Changes to a minibinder for a LytR/AlgR family response regulator

The target is a LytR/AlgR family response regulator transcription factor from an unclassified Algoriphagus, possibly just one domain of it. Its site spans several strands and loops, where nonpolar and aromatic residues lie among charged ones.

Target sequence: MDNKKANTSAIHNNLFIRENGCLIKIKIDEIEFINTEDVNLKIYLKSKQYTLRNPVKDLMRKLPENQFKKVHKFYIVNLKNIETIKRTEIKINRVIIPLSRHYYNEISTSIKKQTISRNQIQ

Starting design, a 69-residue minibinder: NSERRREARAAVRRVRAKFIAAAREPDSGRRKRLASKVRDEFFRLMRKYGDNEALRALDREFIEFFFGD

Co-folded model of the target and the binder:
């Protein structure tokens, strides 16, 4: 029977996009954030960026569930690369990404299980 | 260090000049292309120099001016 995790380990971290007529391989874990201000999506990695002409929904379908979250009208972040989360901002690779209150509530809930609390002295 | 901070301020001034030029561009198509280039440079600068108040201010102004709806 198909082991859904075993086969994905061979290609699980790869995304192929078309830019300027070339197929480009992108390591999914290296994606830091995606900017959607422009009609063309900008995918930012540590030291380079790529332009994708597809709708954002097409890109999101190819990404692992629950690894990428919308945090602002124009920003989607890779949760694996978040350095800090504050009420109004997220930091990734020294970049400050604005965080809308609506999305703060959603992201706070989604990471609650992975959050180490201070002693609960109220 | 003071030399790194001076370099950052100079770089931010250059990006701000490009932001102003993009904001003054009357053709909406060209303005959008100029704004996109400003954003690429803005993120490059933030990665290079890190968080600073001038870059935060530029980000807020840029978003409000070009995409604040």
């Amino acid at each position: 029977m198909d082991n859904k995790k075993a086969n994905t380990s061979a290609i699980h971290n790869n995304l192929f996009i078309r830019e300027n007529g070339c197929l480009i391989k992108i390591k999914i874990d290296e994606i830091e954030f995606i900017n959607t201000e422009d009609v063309n999506l900008k995918i930012y990695l540590k030291s380079k960026q790529y332009t994708l002409r597809n709708p954002v929904k097409d890109l999101m379908r190819k990404l692992p569930e629950n690894q990428f979250k919308k945090v602002h009208k124009f920003y989607i972040v890779n949760l694996k690369n978040i350095e800090t989360i504050k009420r109004t901002e997220i930091k990734i690779n020294r970049v400050i990404i604005p965080l809308s209150r609506h999305y703060y509530n959603e992201i706070s809930t989604s990471i609650k299980k992975q959050t180490i609390s201070r002693n609960q002295i109220q | 260090n003071s030399e790194r901070r001076r370099e950052a301020r100079a770089a931010v001034r250059r990006v701000r000049a490009k932001f102003i030029a993009a904001a003054r561009e009357p053709d909406s198509g060209r303005r959008k292309r100029l704004a996109s280039k400003v954003r690429d440079e803005f993120f490059r600068l933030m990665r290079k120099y890190g968080d600073n108040e001038a870059l935060r201010a530029l980000d807020r102004e840029f978003i409000e001016f070009f995409f604040g709806d």

The binder faced the site mainly with its second and third helices. All structures and outcomes here were computed, not measured. Each variant was built on and compared with the template, the best design up to that point. Changes always refer to binder residues.

Variant 1. M46->L and Y49->L altered helix 2, where M46 lay against target V95 and I96 and the backbone of Y49 hydrogen-bonded to target R94. The pair was predicted to be harmful. No reliable pose emerged, so neither leucine's contacts could be judged.

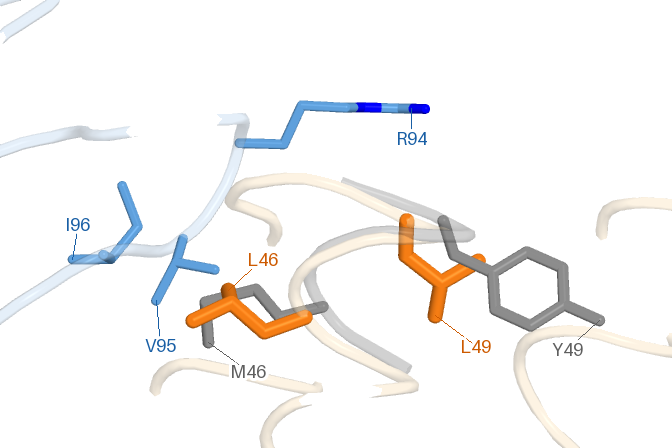
M46->L and Y49->L overlaid on the template's pose near target R94, V95 and I96, with old side chains gray, new ones orange and target residues blue. Dashes in these pictures mark polar contacts in a single prediction; the text goes by what most predictions agree on, which may be fewer bonds.

Variant 2. R47->E in helix 2 came with D59->V in helix 3. R47 formed a salt bridge with target E32, hydrogen-bonded to L45 and R94, and rested on N93 and V95; D59 grazed target I96. The modelled interaction got weaker and the pose uncertain. Glutamate may have turned attraction to target E32 into repulsion.

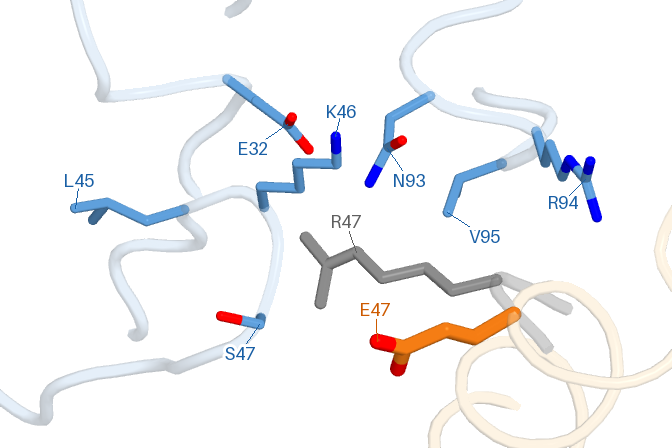
R47->E with target E32, L45, N93, R94 and V95.

Variant 3. F43->V replaced a helix 2 ring nestled among target F33, Y44, Y75 and V95, while D51->M replaced a loop residue touching target I96. This was expected to be a weaker binder. Its placement was unresolved, but valine is probably too small to fill that aromatic patch.

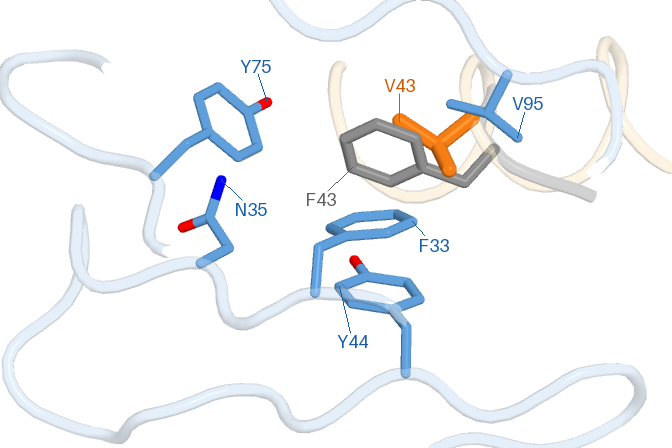
F43->V among target F33, Y44, Y75 and V95.

Variant 4. K32->L and K48->Y removed two helix 2 lysines. K32 brushed target D38, and the backbone of K48 hydrogen-bonded to target R94. The changes were predicted to destabilize the complex. No dependable pose resulted, and the old contacts do little to explain why.

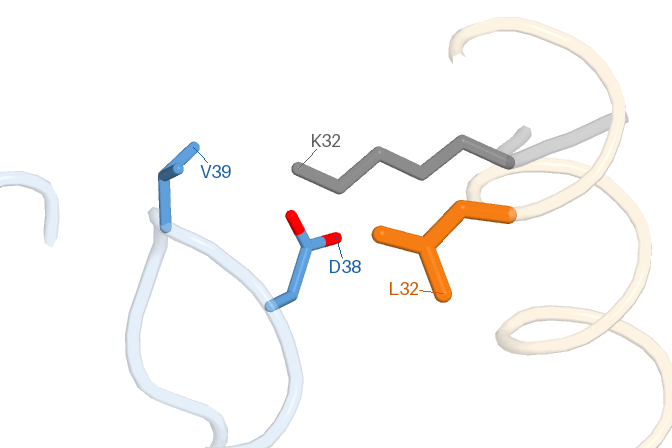
K32->L near target D38 and V39, overlaid on the template's pose.

Variant 5. D40->M in helix 2 accompanied G50->E in the following loop. D40 made a salt bridge with target K42 and a hydrogen bond to Y44; G50 only skirted target R94. The modelled interaction weakened, leaving the pose in doubt. Methionine lacks the carboxylate that presumably held both target partners.

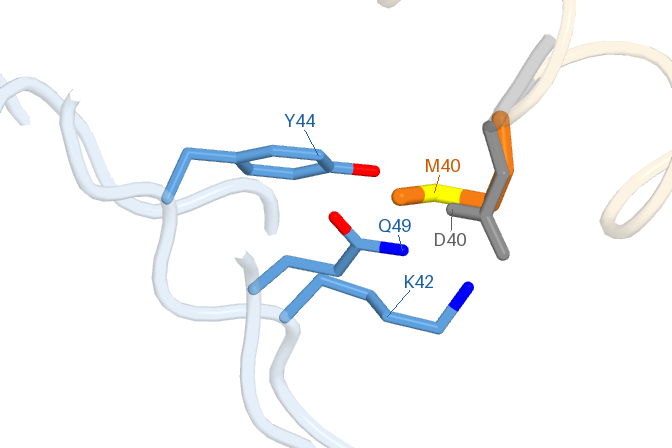
D40->M beside target K42, Y44 and Q49, shown on the template's pose.

Variant 6. D59->R and F67->N changed helix 3, where D59 lightly touched target I96 and F67 leaned on target E37 and F74. Together they were predicted to be harmful. The binder could not be placed with confidence, perhaps because asparagine offers little surface to target F74.

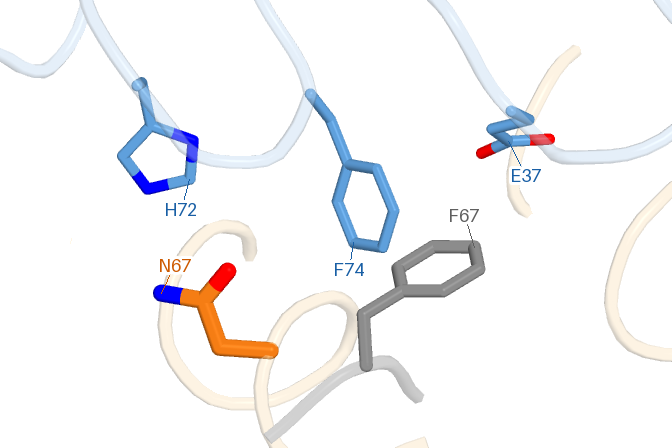
F67->N near target E37, H72 and F74.

Variant 7. R4->Q removed a helix 1 positive charge close to the like charge of target R94, and G50->Y enlarged the loop glycine grazing that same arginine. A weaker binder was expected, with no trustworthy pose. Any relief from repulsion may have been outweighed by losing glycine's backbone freedom.

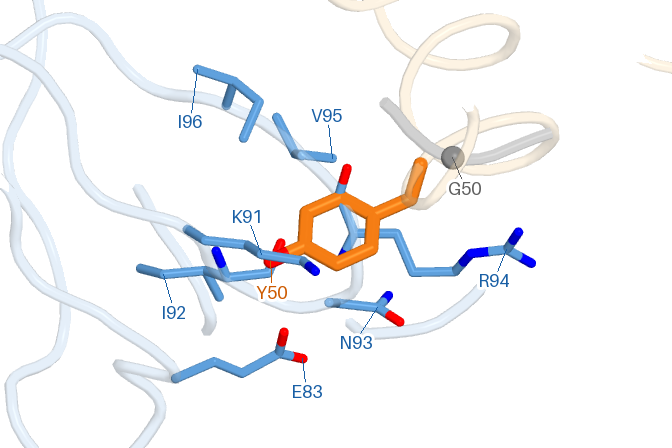
G50->Y near target K91, N93, R94 and I96, overlaid on the template's pose.

Variant 8. M46->F replaced the methionine on target V95 and I96, and I63->M replaced a helix 3 residue at the fringe of target E37 and P98. The combination was predicted to destabilize the complex. With the pose unsettled, neither change could be singled out.

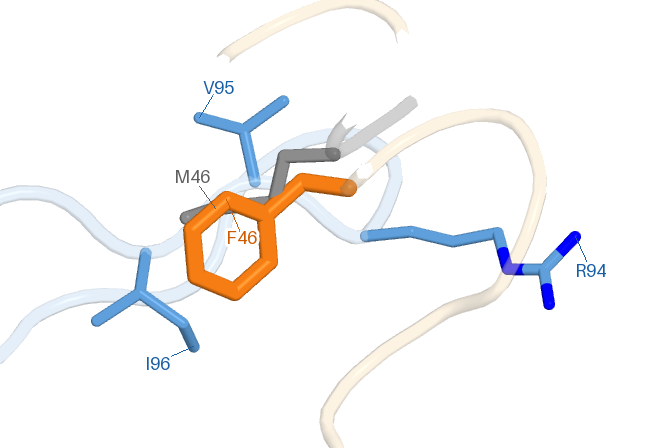
M46->F beside target R94, V95 and I96.

Variant 9. R47->W and F67->K replaced the arginine paired with target E32 and the ring against target E37 and F74. The modelled interaction became weaker, and no convincing arrangement was found. Losing both a salt bridge and an aromatic contact is a plausible cause.

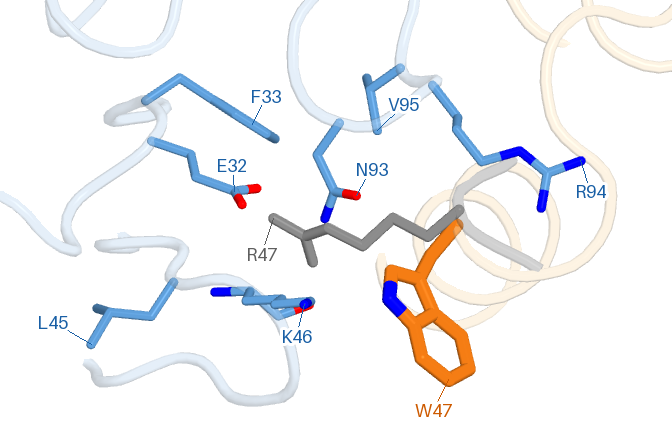
R47->W near target E32, L45, R94 and V95, shown on the template's pose.

Variant 10. Y49->F and G50->F changed the end of helix 2 and the start of the loop, where the Y49 backbone bonded to target R94 and G50 lay just within its reach. They were predicted to be harmful, and the pose was unreliable. As with the other replacements of G50, a side chain may have strained the turn.

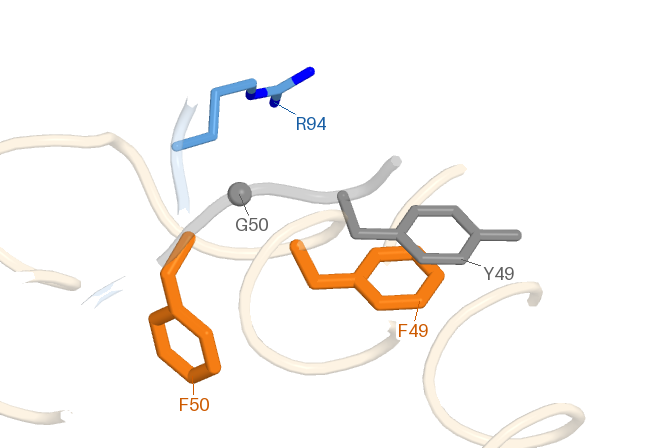
Y49->F and G50->F near target R94, overlaid on the template's pose.

Variant 11. R39->M replaced a helix 2 arginine that formed a salt bridge with target E37 and a hydrogen bond to Y75, while D51->E lengthened the acid touching target I96. This variant was expected to bind more weakly. Its pose was indeterminate, possibly because methionine cannot reproduce the arginine's polar contacts.

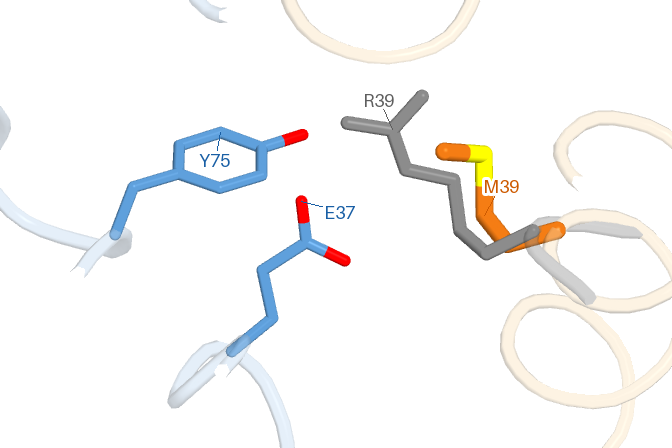
R39->M beside target E37 and Y75, shown on the template's pose.

Variant 12. F62->T and F67->W replaced two helix 3 rings, the first skimming target E37 and the second resting on target E37 and F74. The pair was predicted to destabilize the complex and gave no firm pose. Tryptophan may have been too bulky, or F62 may have supported the binder's own fold.

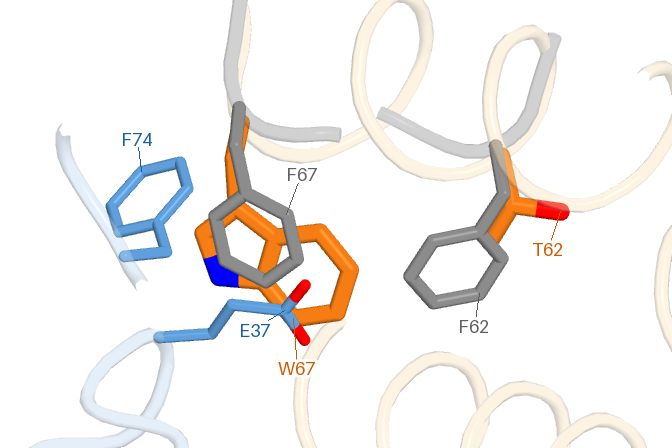
F62->T and F67->W near target E37 and F74, overlaid on the template's pose.

Variant 13. K32->R altered the lysine brushing target D38, and D40->L replaced the acid bonded to target K42 and Y44. The modelled interaction was weaker and the placement doubtful, so the starting design remained the template. Leucine probably left those polar groups without a partner.

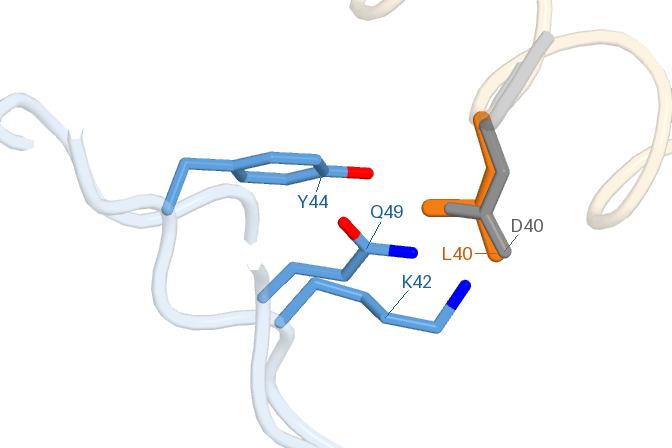
D40->L beside target K42, Y44 and Q49, shown on the template's pose.

Variant 14. K32->R, at the edge of target D38, was combined with F67->Y, which added a hydroxyl to the ring on target E37 and F74. This was expected to be a far stronger binder, and it became the template. Y67 contacted target E37, H72, F74 and Y75, with a hydrogen bond to E37 and another from its backbone to H72. R32 only grazed target E37 and F74. Elsewhere, binder I63 settled on target I96, and binder R47 lost its bond to target L45. Unlike asparagine, lysine or tryptophan, tyrosine keeps the original ring while adding a polar tip. That likely suited this patch, though its effect was not isolated.

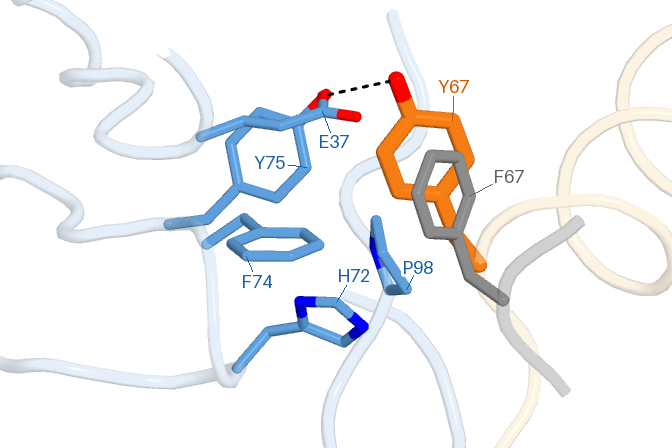
F67->Y with target E37, H72, F74, Y75 and P98, the old binder overlaid on the new pose.

Variant 15. D51->E and D59->Q were made in the new template, where D51 had no persistent target contact and D59 grazed target I96. They were predicted to be harmful and were dropped. E51 formed a salt bridge with target R94, and Q59 hydrogen-bonded to the target I96 backbone. However, binder S36 lost its bond to target K42. Binder R39 traded bonds to target Y75 and I96 for N35 and E37, and approached the like charge of K42. This rearrangement may have cost more than the new bonds supplied.

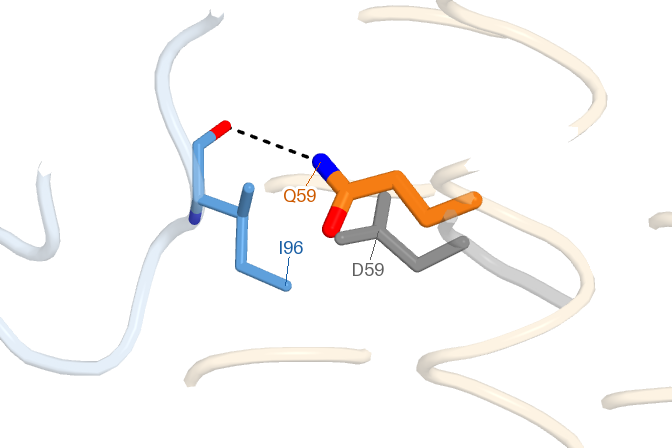
D59->Q beside target I96.

Variant 16. S28->E changed a helix 2 residue with no lasting target contact, and D40->A truncated the partner of target K42 and Y44. The modelled interaction got much weaker, and the template stood. No credible pose emerged; the missing carboxylate was again the likelier cause.

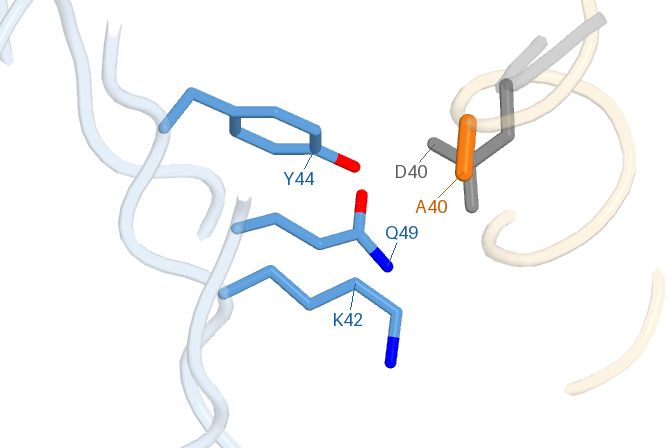
D40->A near target K42, Y44 and Q49.

Variant 17. M46->F and D51->E were tried together. In this template M46 only skimmed target R94, V95 and I96, and D51 had no regular target partner. The pair was predicted to stabilize the complex and was carried forward. F46 sat against target V95 and I96, and E51 reached target K91 to form a salt bridge. Binder Y67 gained hydrogen bonds to target K73 and Y75, while binder I63 left target I96. Binder R56 took over the salt bridge to target E89 from R60, which also moved away from the like charge of target K86. Fuller packing and a longer acid plausibly helped, but both changes had appeared in variants predicted to be weaker, so any benefit seems to depend on context.

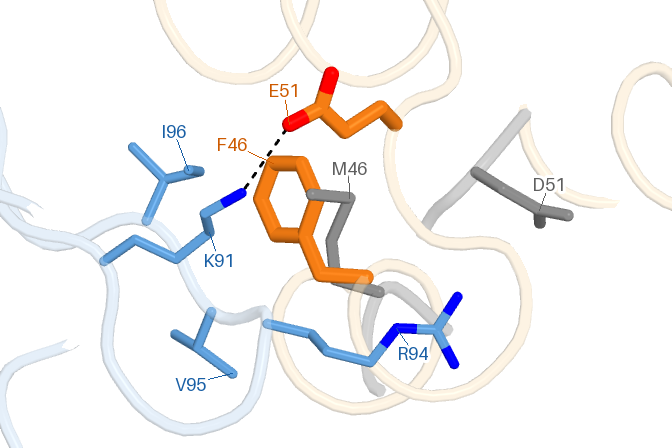
M46->F and D51->E with target K91, R94, V95 and I96.

Variant 18. K37->E reversed a helix 2 charge that had no stable target contact, and D40->A removed the acid now bonded to target K42, Y44 and Q49. A much weaker binder was expected, so the template was kept. The new glutamate found no target partner, and A40 merely brushed target Y44 and Q49. Binder S36 also lost its bond to target K42, while binder R32 came to rest on target E37. The loss of the polar network around target K42 probably accounts for the result.

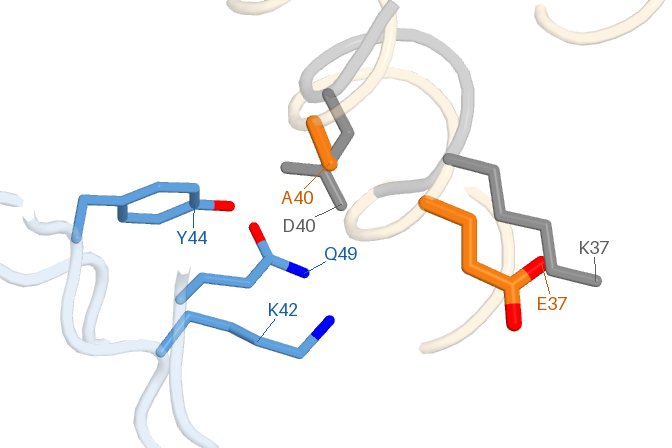
D40->A and K37->E with target K42, Y44 and Q49.

The best design overall was variant 17, carrying K32->R, M46->F, D51->E and F67->Y. It had a confidently modelled interface and was expected to be a far stronger binder than the starting design.

Final sequence: NSERRREARAAVRRVRAKFIAAAREPDSGRRRRLASKVRDEFFRLFRKYGENEALRALDREFIEFFYGD

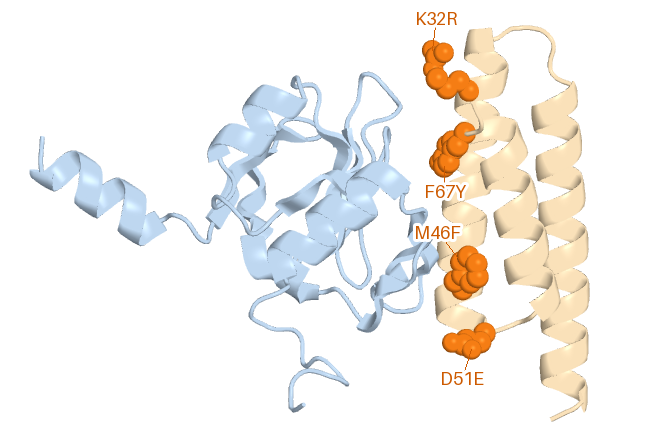
The final complex, with the target pale blue, the binder pale orange and side chains that differ from the start as orange spheres.

The predictions favored aromatic packing bordered by matched charges, although paired changes leave each residue's share uncertain. Binder F43 covered target F33, Y44, Y75 and V95, with F46 beside it on target V95 and I96. Tyrosine was preferred at binder position 67, against target H72, F74, Y75 and P98. Among the polar binder residues, D40 held target K42, Y44 and Q49, R47 paired with target E32, and R39 bonded to target Y75 and I96. Binder S36, E51 and R56 added links to target K42, K91 and E89, respectively. The predictions argued against nonpolar replacements for D40, losing the arginines at 39 or 47, shrinking the rings at 43 or 67, and replacing G50.